Designing a minibinder against a BON domain-containing protein

A leucine in the greasy N-terminal helix of the target lay at the heart of this site. The target was a BON domain-containing protein from unclassified Betaproteobacteria, and the starting design was a helical minibinder of 89 residues. All structures and binding outcomes here came from prediction, and none was measured.

Target sequence: MRALILLASILAATSALAQQAATDAPPFPAQPSGDFLALDRNRDGYISRLEAAGDKEIAKRFAYFDIDNDGRLSEREYAMAREDIEKRVLRDSVITARVKAALLAEKGIPSTTISVETYEGRVQLSGFVHSPDIVSRAGRVTANVNGVRTVHNAISVK

Starting design: SEFSNEELRRFYRENREEIEEIFDALDGLLLGDGDEEENARKYYEKLDELEEKKSSKEFLKFLKIMREVAKNPILREVVRELLREYRSQ

Modelled complex:
């Protein structure tokens, strides 16, 4: 029983990580200096806010990692932003694995028909189940999982 | 998505001993307090041993995932957290 739950969690984590890599999340492979040079188009050793707009995850983090508040990111500040993105991917992958495992453990929930997507602790549930009771229970189970900040319950009854 | 609940339970039942042996080796790899290089060598040796012993398509796919756990730094950290939680219960 317990090893089955760990098995399910590892399989879910692998899938969650592959799904994260397929979005505009940090590109594979991680190449900080090469990626920096690609964004630093005017070759002044910094990334402006306009140059950062080409990468949604960096753009989101621009103001926070512009440590000296000079409107641009140095290579070091960019590397720190990249590290933060990697930490986000790790945390969200763990949360997805925890949610999938919790749904598997809950009696009567068809966990394999429920898709789980996580971003910054925000979990979206989707898929098809046979009753509104299952929709409600899946939402409650998910909301109680460590690291889940919010649940968007988009499961449909068919 | 890859396994129905029934397929996953069946896979576990059919390979229970081997899966538990891998998880014990995973303790050494991810949670061990010894020589990091030696723990990794023992982990890969266990996977190689089981690959020679069992050749079902599903089990070989599982071994490929478990090799990726050792290679991928992010996946390694995710699995370490899951394993730590599992062992603390």

That leucine, target L7, was surrounded by binder L8, F11, Y12, F23 and F62. The binder's fourth helix ran along the same target helix and also reached a second one, at target L90, S93, V94, A97 and R98. Near the binder's N-terminus, N5 met target L104 and S111. Each round made one or more replacements in the template, meaning the best design so far, and was judged against it. Replacements always refer to binder positions.

Round 1. S4T/I65V/L83H combined two peripheral positions with a better-packed one. Binder S4 had grazed target T112 and L83 had grazed target L6, while I65 had rested on target L11 and T14. Predicted affinity stayed about level, and the template was retained. T4 and H83 made the same faint contacts, V65 kept both partners, and binder E2 gained a salt bridge to target K100. Valine is only a methyl group short of isoleucine and apparently still covered this patch.

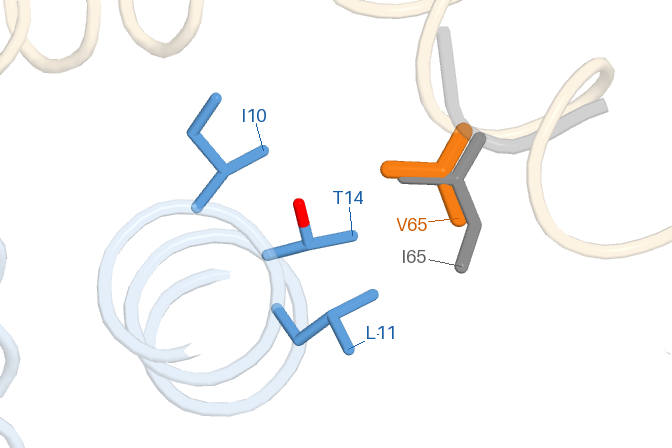
I65V beside target I10, L11 and T14, with the old side chain gray, the new one orange and the target's residues blue. Here and below, any dashes link polar atoms that lie close in one sampled model; the description keeps to bonds found in a majority of the models.

Round 2. S4D put a negative charge in the binder's N-terminal loop, where serine had only brushed target T112. The replacement was predicted to be harmless, but no better, and was not kept. D4 settled more closely against T112. A loop at the rim probably leaves a carboxylate enough water to cost little, while the added contact offers little in return.

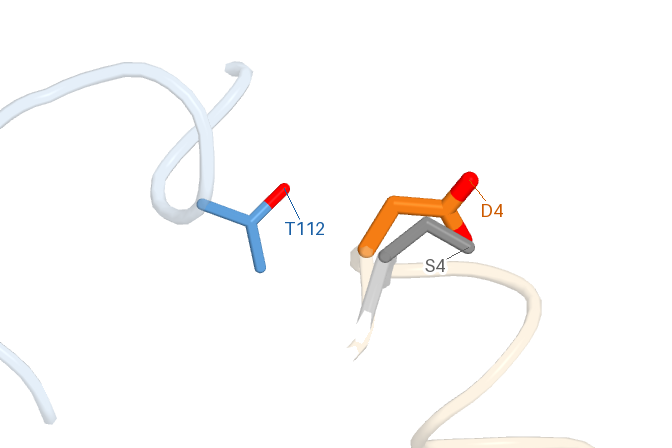
S4D next to target T112.

Round 3. I19P placed proline in the binder's first helix, at a position that had made slight contact with target L7. The variant was predicted to bind about as tightly as the template, which stayed in place. P19 packed against L7, binder E2 hydrogen-bonded to target S15, and binder L8 reached target L11. Meanwhile binder R9 lost target L4, Y12 lost target L7, and F23 lost target I10. Proline lacks a backbone NH and can bend a helix, so it may have shifted the packing in ways that roughly cancelled.

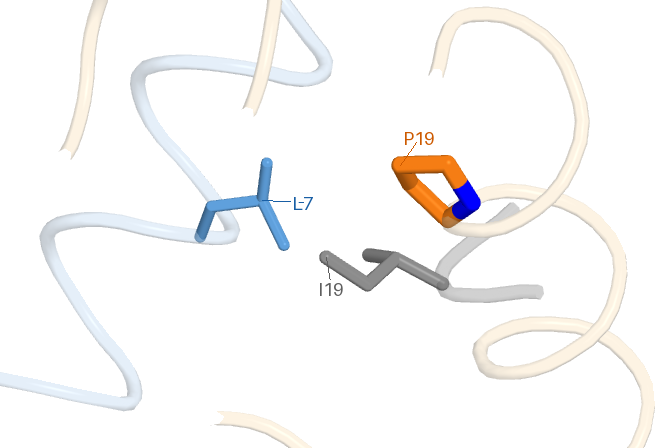
I19P against target L7.

Round 4. F62L/Y86W shrank one aromatic residue and enlarged another. Binder F62 had lain against target L7, and Y86 against target R2, A3 and L6. The pair was predicted to leave the stability of the complex essentially unchanged and was not carried forward. L62 still reached L7, although binder Y12 no longer did. W86 covered the same residues as tyrosine and added backbone-mediated hydrogen bonding with target R2. The start of the target helix seemed to have room for either broad ring.

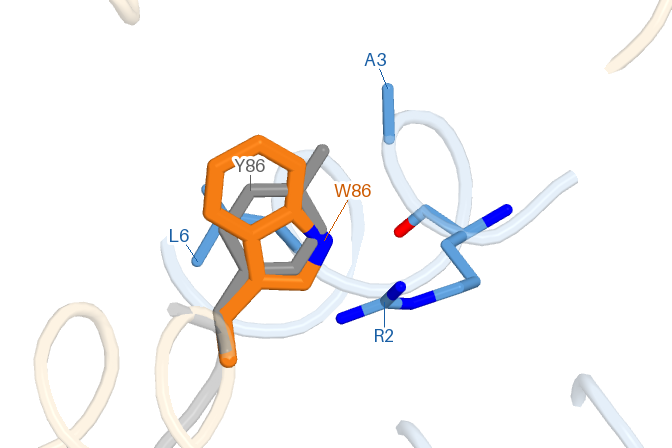
Y86W with target R2, A3 and L6.

Round 5. E20Q/E81L removed two negative charges. Binder E20 had been at the fringe of target A3, and E81 had leaned on target V94. No real change in affinity was expected from the result, so the template stood. Q20 remained marginal, and L81 only skimmed target L90 and V94. Leucine might seem the natural neighbor for valine, but a nonpolar side chain helps mainly when it becomes buried, and this one apparently did not.

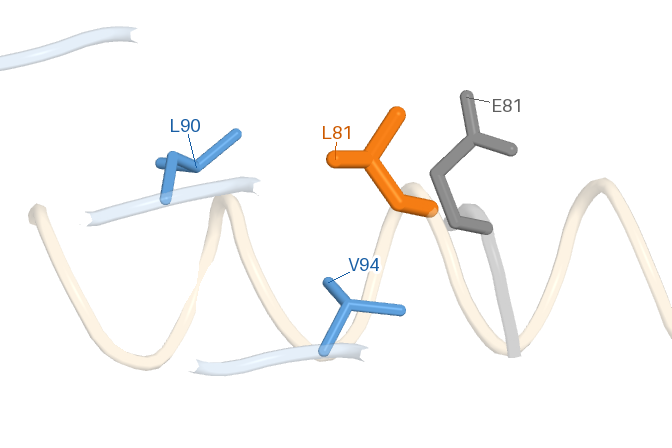
E81L near target L90 and V94.

Round 6. L8N/E77L/V78L altered both sides of the interface. Binder L8 had packed against target L4, L7 and A8, E77 against target L90, and V78 against target L90, S93 and V94. Predicted affinity fell sharply, and the variant was discarded. The model could not place it on the target with confidence, leaving no reliable new contacts to read. An amide in place of L8 would be poorly satisfied among nonpolar neighbors, which makes L8N a plausible cause, but the replacements were not separated.

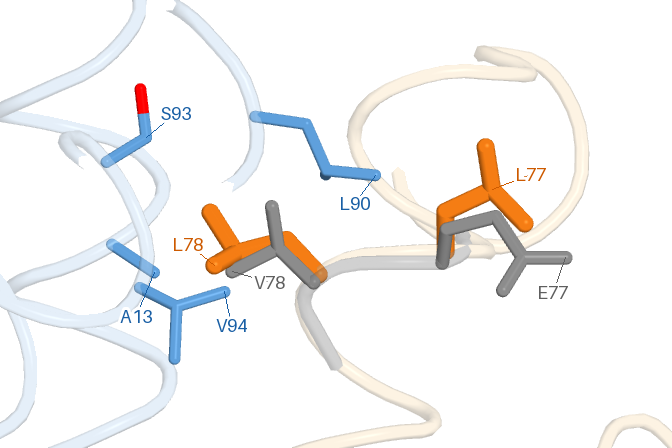
V78L and E77L, drawn with target A13, L90, S93 and V94.

Round 7. F23Y added a hydroxyl to the ring that had spanned target A3, L6, L7 and I10. It was predicted to be neutral and was not adopted. Y23 still packed against A3, L6 and L7 and hydrogen-bonded to the target backbone at A3 and L7. However, both it and binder M66 lost contact with target I10. The new polar bonds may only have repaid the lost packing and the cost of burying a hydroxyl.

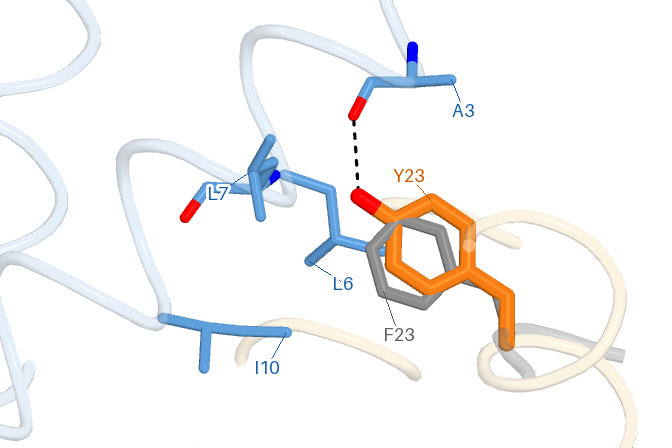
F23Y among target A3, L6, L7 and I10.

Round 8. I74L moved the branch point of a side chain in the binder's fourth helix, where isoleucine had touched target L17 alone. This replacement was predicted to stabilize the complex, and the variant became the template. L74 kept L17 and extended to target V89 and L90, bridging the two target helices. Leucine branches farther from the backbone, which probably gave it that reach, and it also suits a helix better than isoleucine does.

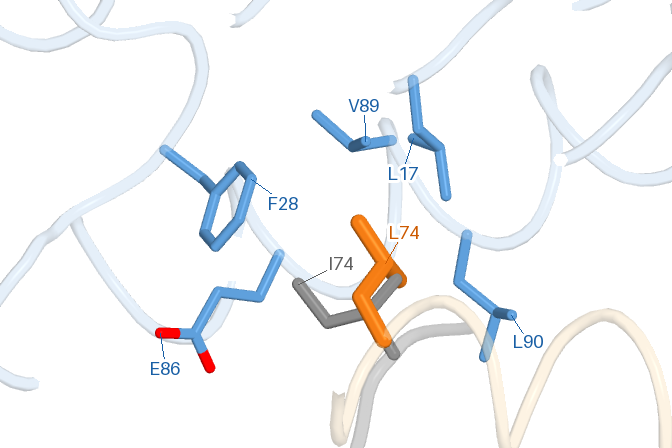
I74L with target L17, F28, E86, V89 and L90.

Round 9. N5E/V78L/Q89R introduced two charges and a larger aliphatic residue. Binder N5 had contacted target L104, V78 had sat on target L90, S93 and V94, and the backbone of Q89 had hydrogen-bonded to target R2. The variant was predicted to bind more weakly and was set aside. E5 and R89 preserved those contacts, and L78 added target A13 and L17, but binder L75 lost target A13 and I65 lost target L11. The bulkier L78 may have crowded its neighbors away, as both variants carrying it fared worse than their templates. It was never tried alone, however, and the new charges could also have contributed.

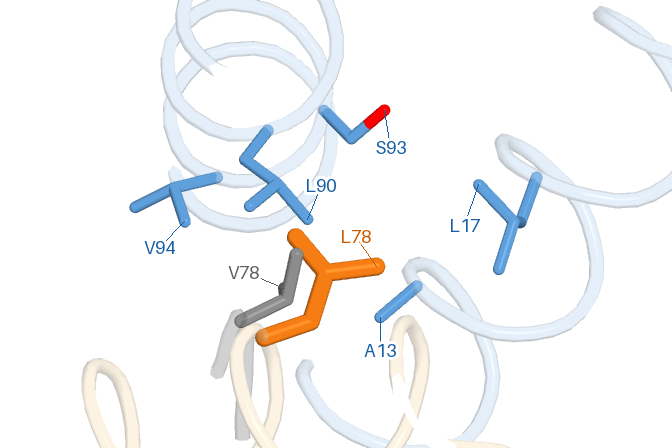
V78L between target A13, L17, L90, S93 and V94.

Round 10. R67L/L82V paired a position that had no persistent target contact, binder R67, with L82, which had lain across target S9 and A97. The combination was predicted to be very harmful, and the template remained. No trustworthy bound arrangement emerged. Small target residues such as serine and alanine leave a hollow for the binder to fill, and valine may have been too short for it. An effect of R67L on the binder's own fold could not be excluded.

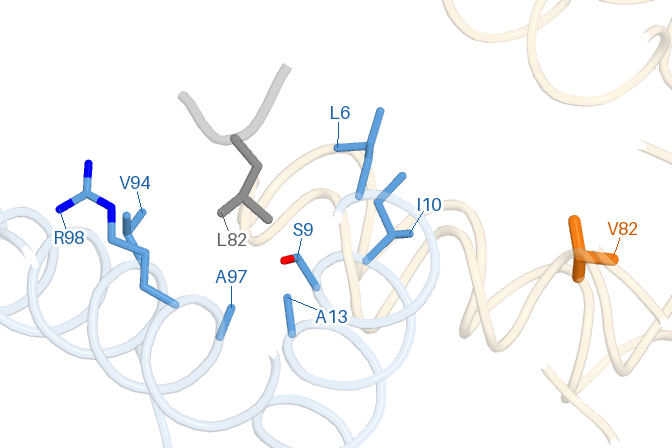
L82V, with the variant laid onto the earlier design's pose, beside target L6, S9, I10, A13, V94, A97 and R98.

Round 11. F3Y/Y12M/Y44N exchanged three aromatic residues. Binder F3 had packed against target L11 and Y12 against target A3, L4 and L7, while Y44 had no lasting contact with the target. Predicted affinity rose, and all three replacements entered the template. Y3 and M12 kept the same partners and N44 stayed off the interface, while binder F23 lost target I10 and Q89 lost its backbone bond to target R2. These contacts did not explain the gain. Flexible methionine may have fitted the target's leucines better than a rigid ring, but none of the three could be credited individually.

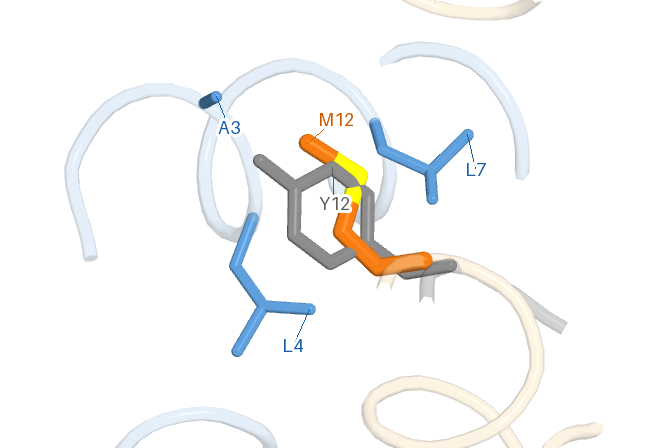
Y12M against target A3, L4 and L7.

Round 12. N5I/F23L made both positions aliphatic. In the template, binder N5 had hydrogen-bonded to the backbone of target L104, and F23 had covered target A3, L6 and L7. The pair was expected to reduce affinity greatly and was dropped. I5 packed against target L4, L104 and A105 but could not make the hydrogen bond, and L23 only grazed target L6 and L7. Binder I19 gained target L7, while binder L8 lost both L7 and target L104. Losing the polar anchor, the broad ring, or both probably loosened the central cluster.

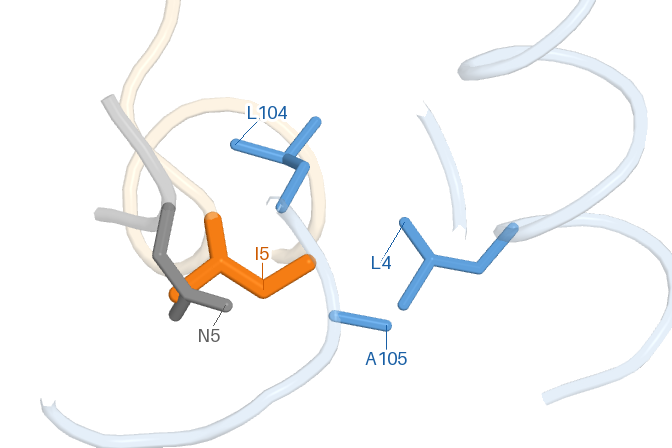
N5I with target L4, L104 and A105.

Round 13. L75V/Y86L reduced the size of two side chains on the binder's fourth helix. L75 had packed against target A13, T14 and L17, and Y86 against target R2, A3 and L6, with a backbone hydrogen bond to R2. These replacements were predicted to destabilize the complex severely, so neither was kept. V75 held only L17. L86 retained the backbone bond but packed only against L6, which binder L83 now also reached. Coverage thinned at both ends of the target helix, a likely explanation, though the share of each replacement was unknown.

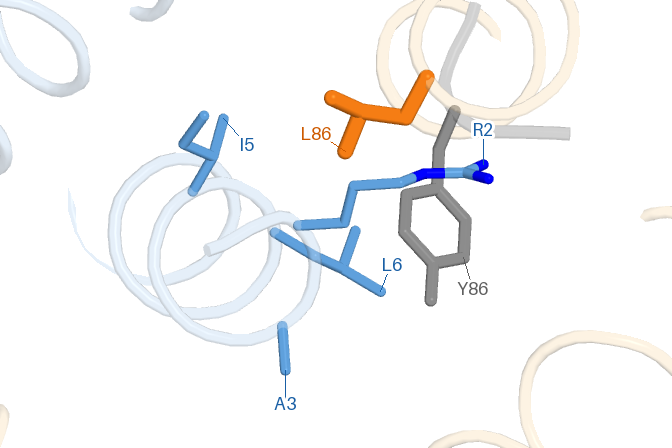
Y86L beside target R2, A3, I5 and L6.

Round 14. E2I/L75Y/E77D returned to position 75 with an aromatic ring. Binder E2 had lightly touched target S15, K100 and T112, L75 had covered target A13, T14 and L17, and E77 had rested on target L90. The variant was predicted to bind far more weakly and left the template unchanged. I2 made no consistent contact, and the shorter D77 hardly reached L90. Y75 kept T14 and L17 and hydrogen-bonded to the backbone of target A18, but lost A13. Binder N5 gained a hydrogen bond to target S111, while I65 lost target L11. The ring may have been too bulky here, and aspartate, a poor helix former, may have added to the cost.

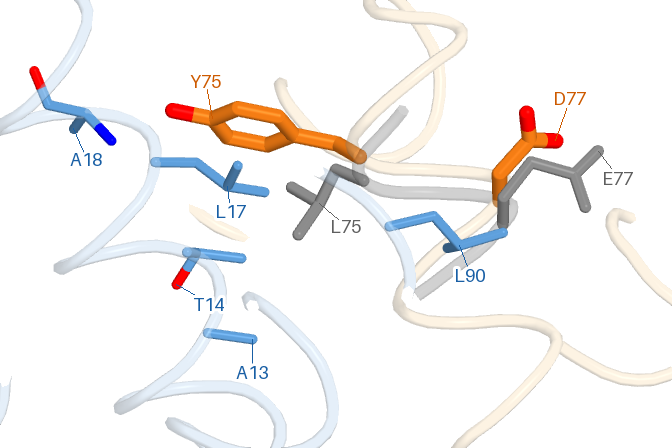
L75Y and E77D with target A13, T14, L17, A18 and L90.

Round 15. V69I/L75I put isoleucine at two positions. Binder V69 had made no sustained target contact, and L75 had again been lying on target A13, T14 and L17. Together they were expected to enhance affinity, and the variant became the template. I69 reached target T14, while I75 kept T14 and L17 and traded A13 for target A18. Binder E68 also gained A18, and V78 gained L17. The pair probably tightened packing around this end of the target helix, though neither was tested alone. Since I75 also gave up A13, that contact by itself was unlikely to explain the losses in rounds 13 and 14.

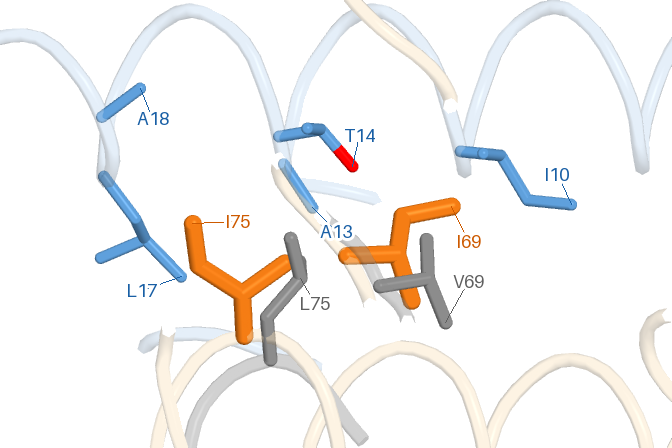
L75I and V69I along target I10, A13, T14, L17 and A18.

The design from round 15 was the best overall. It carried F3Y/Y12M/Y44N/V69I/I74L/L75I, had a confidently modelled interface, and was predicted to bind far more tightly than the starting design.

Final design: SEYSNEELRRFMRENREEIEEIFDALDGLLLGDGDEEENARKYNEKLDELEEKKSSKEFLKFLKIMREIAKNPLIREVVRELLREYRSQ

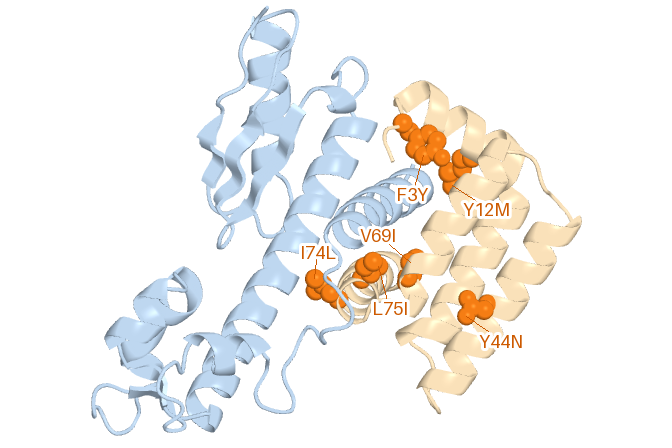
The whole final complex, with the target pale blue, the binder pale orange and the side chains that differ from the start as orange spheres.

The predictions favored a closely fitted, mostly nonpolar surface along the target's N-terminal helix. Around target L7, that meant binder L8, M12 and F62, with an aromatic ring at 23. Another broad ring at binder 86 covered target R2, A3 and L6. Tyrosine at 23 and tryptophan at 86 were tolerated, whereas leucine at either position appeared in variants with much lower predicted affinity.

Toward target T14, L17 and A18, the predictions favored mid-sized aliphatic side chains, with isoleucine at binder 69 and 75. Where the two target helices met, they favored binder L74, the only gain traced to a single replacement, alongside V78 and L82. The polar contacts retained were binder N5 to the backbone of target L104 and A105, binder E85 to target R98, and binder Y86 and Q89 to target R2.

The choices to avoid were all inferred from combined replacements: a polar residue at binder 8, loss of the asparagine at 5, valine or tyrosine at 75, leucine or aspartate at 77, a larger residue at 78 and a shorter one at 82. Changes at the rim, at binder 4, 20, 81 and 83, made little predicted difference, and extra hydrogen bonds brought no predicted gain when nonpolar packing was lost with them.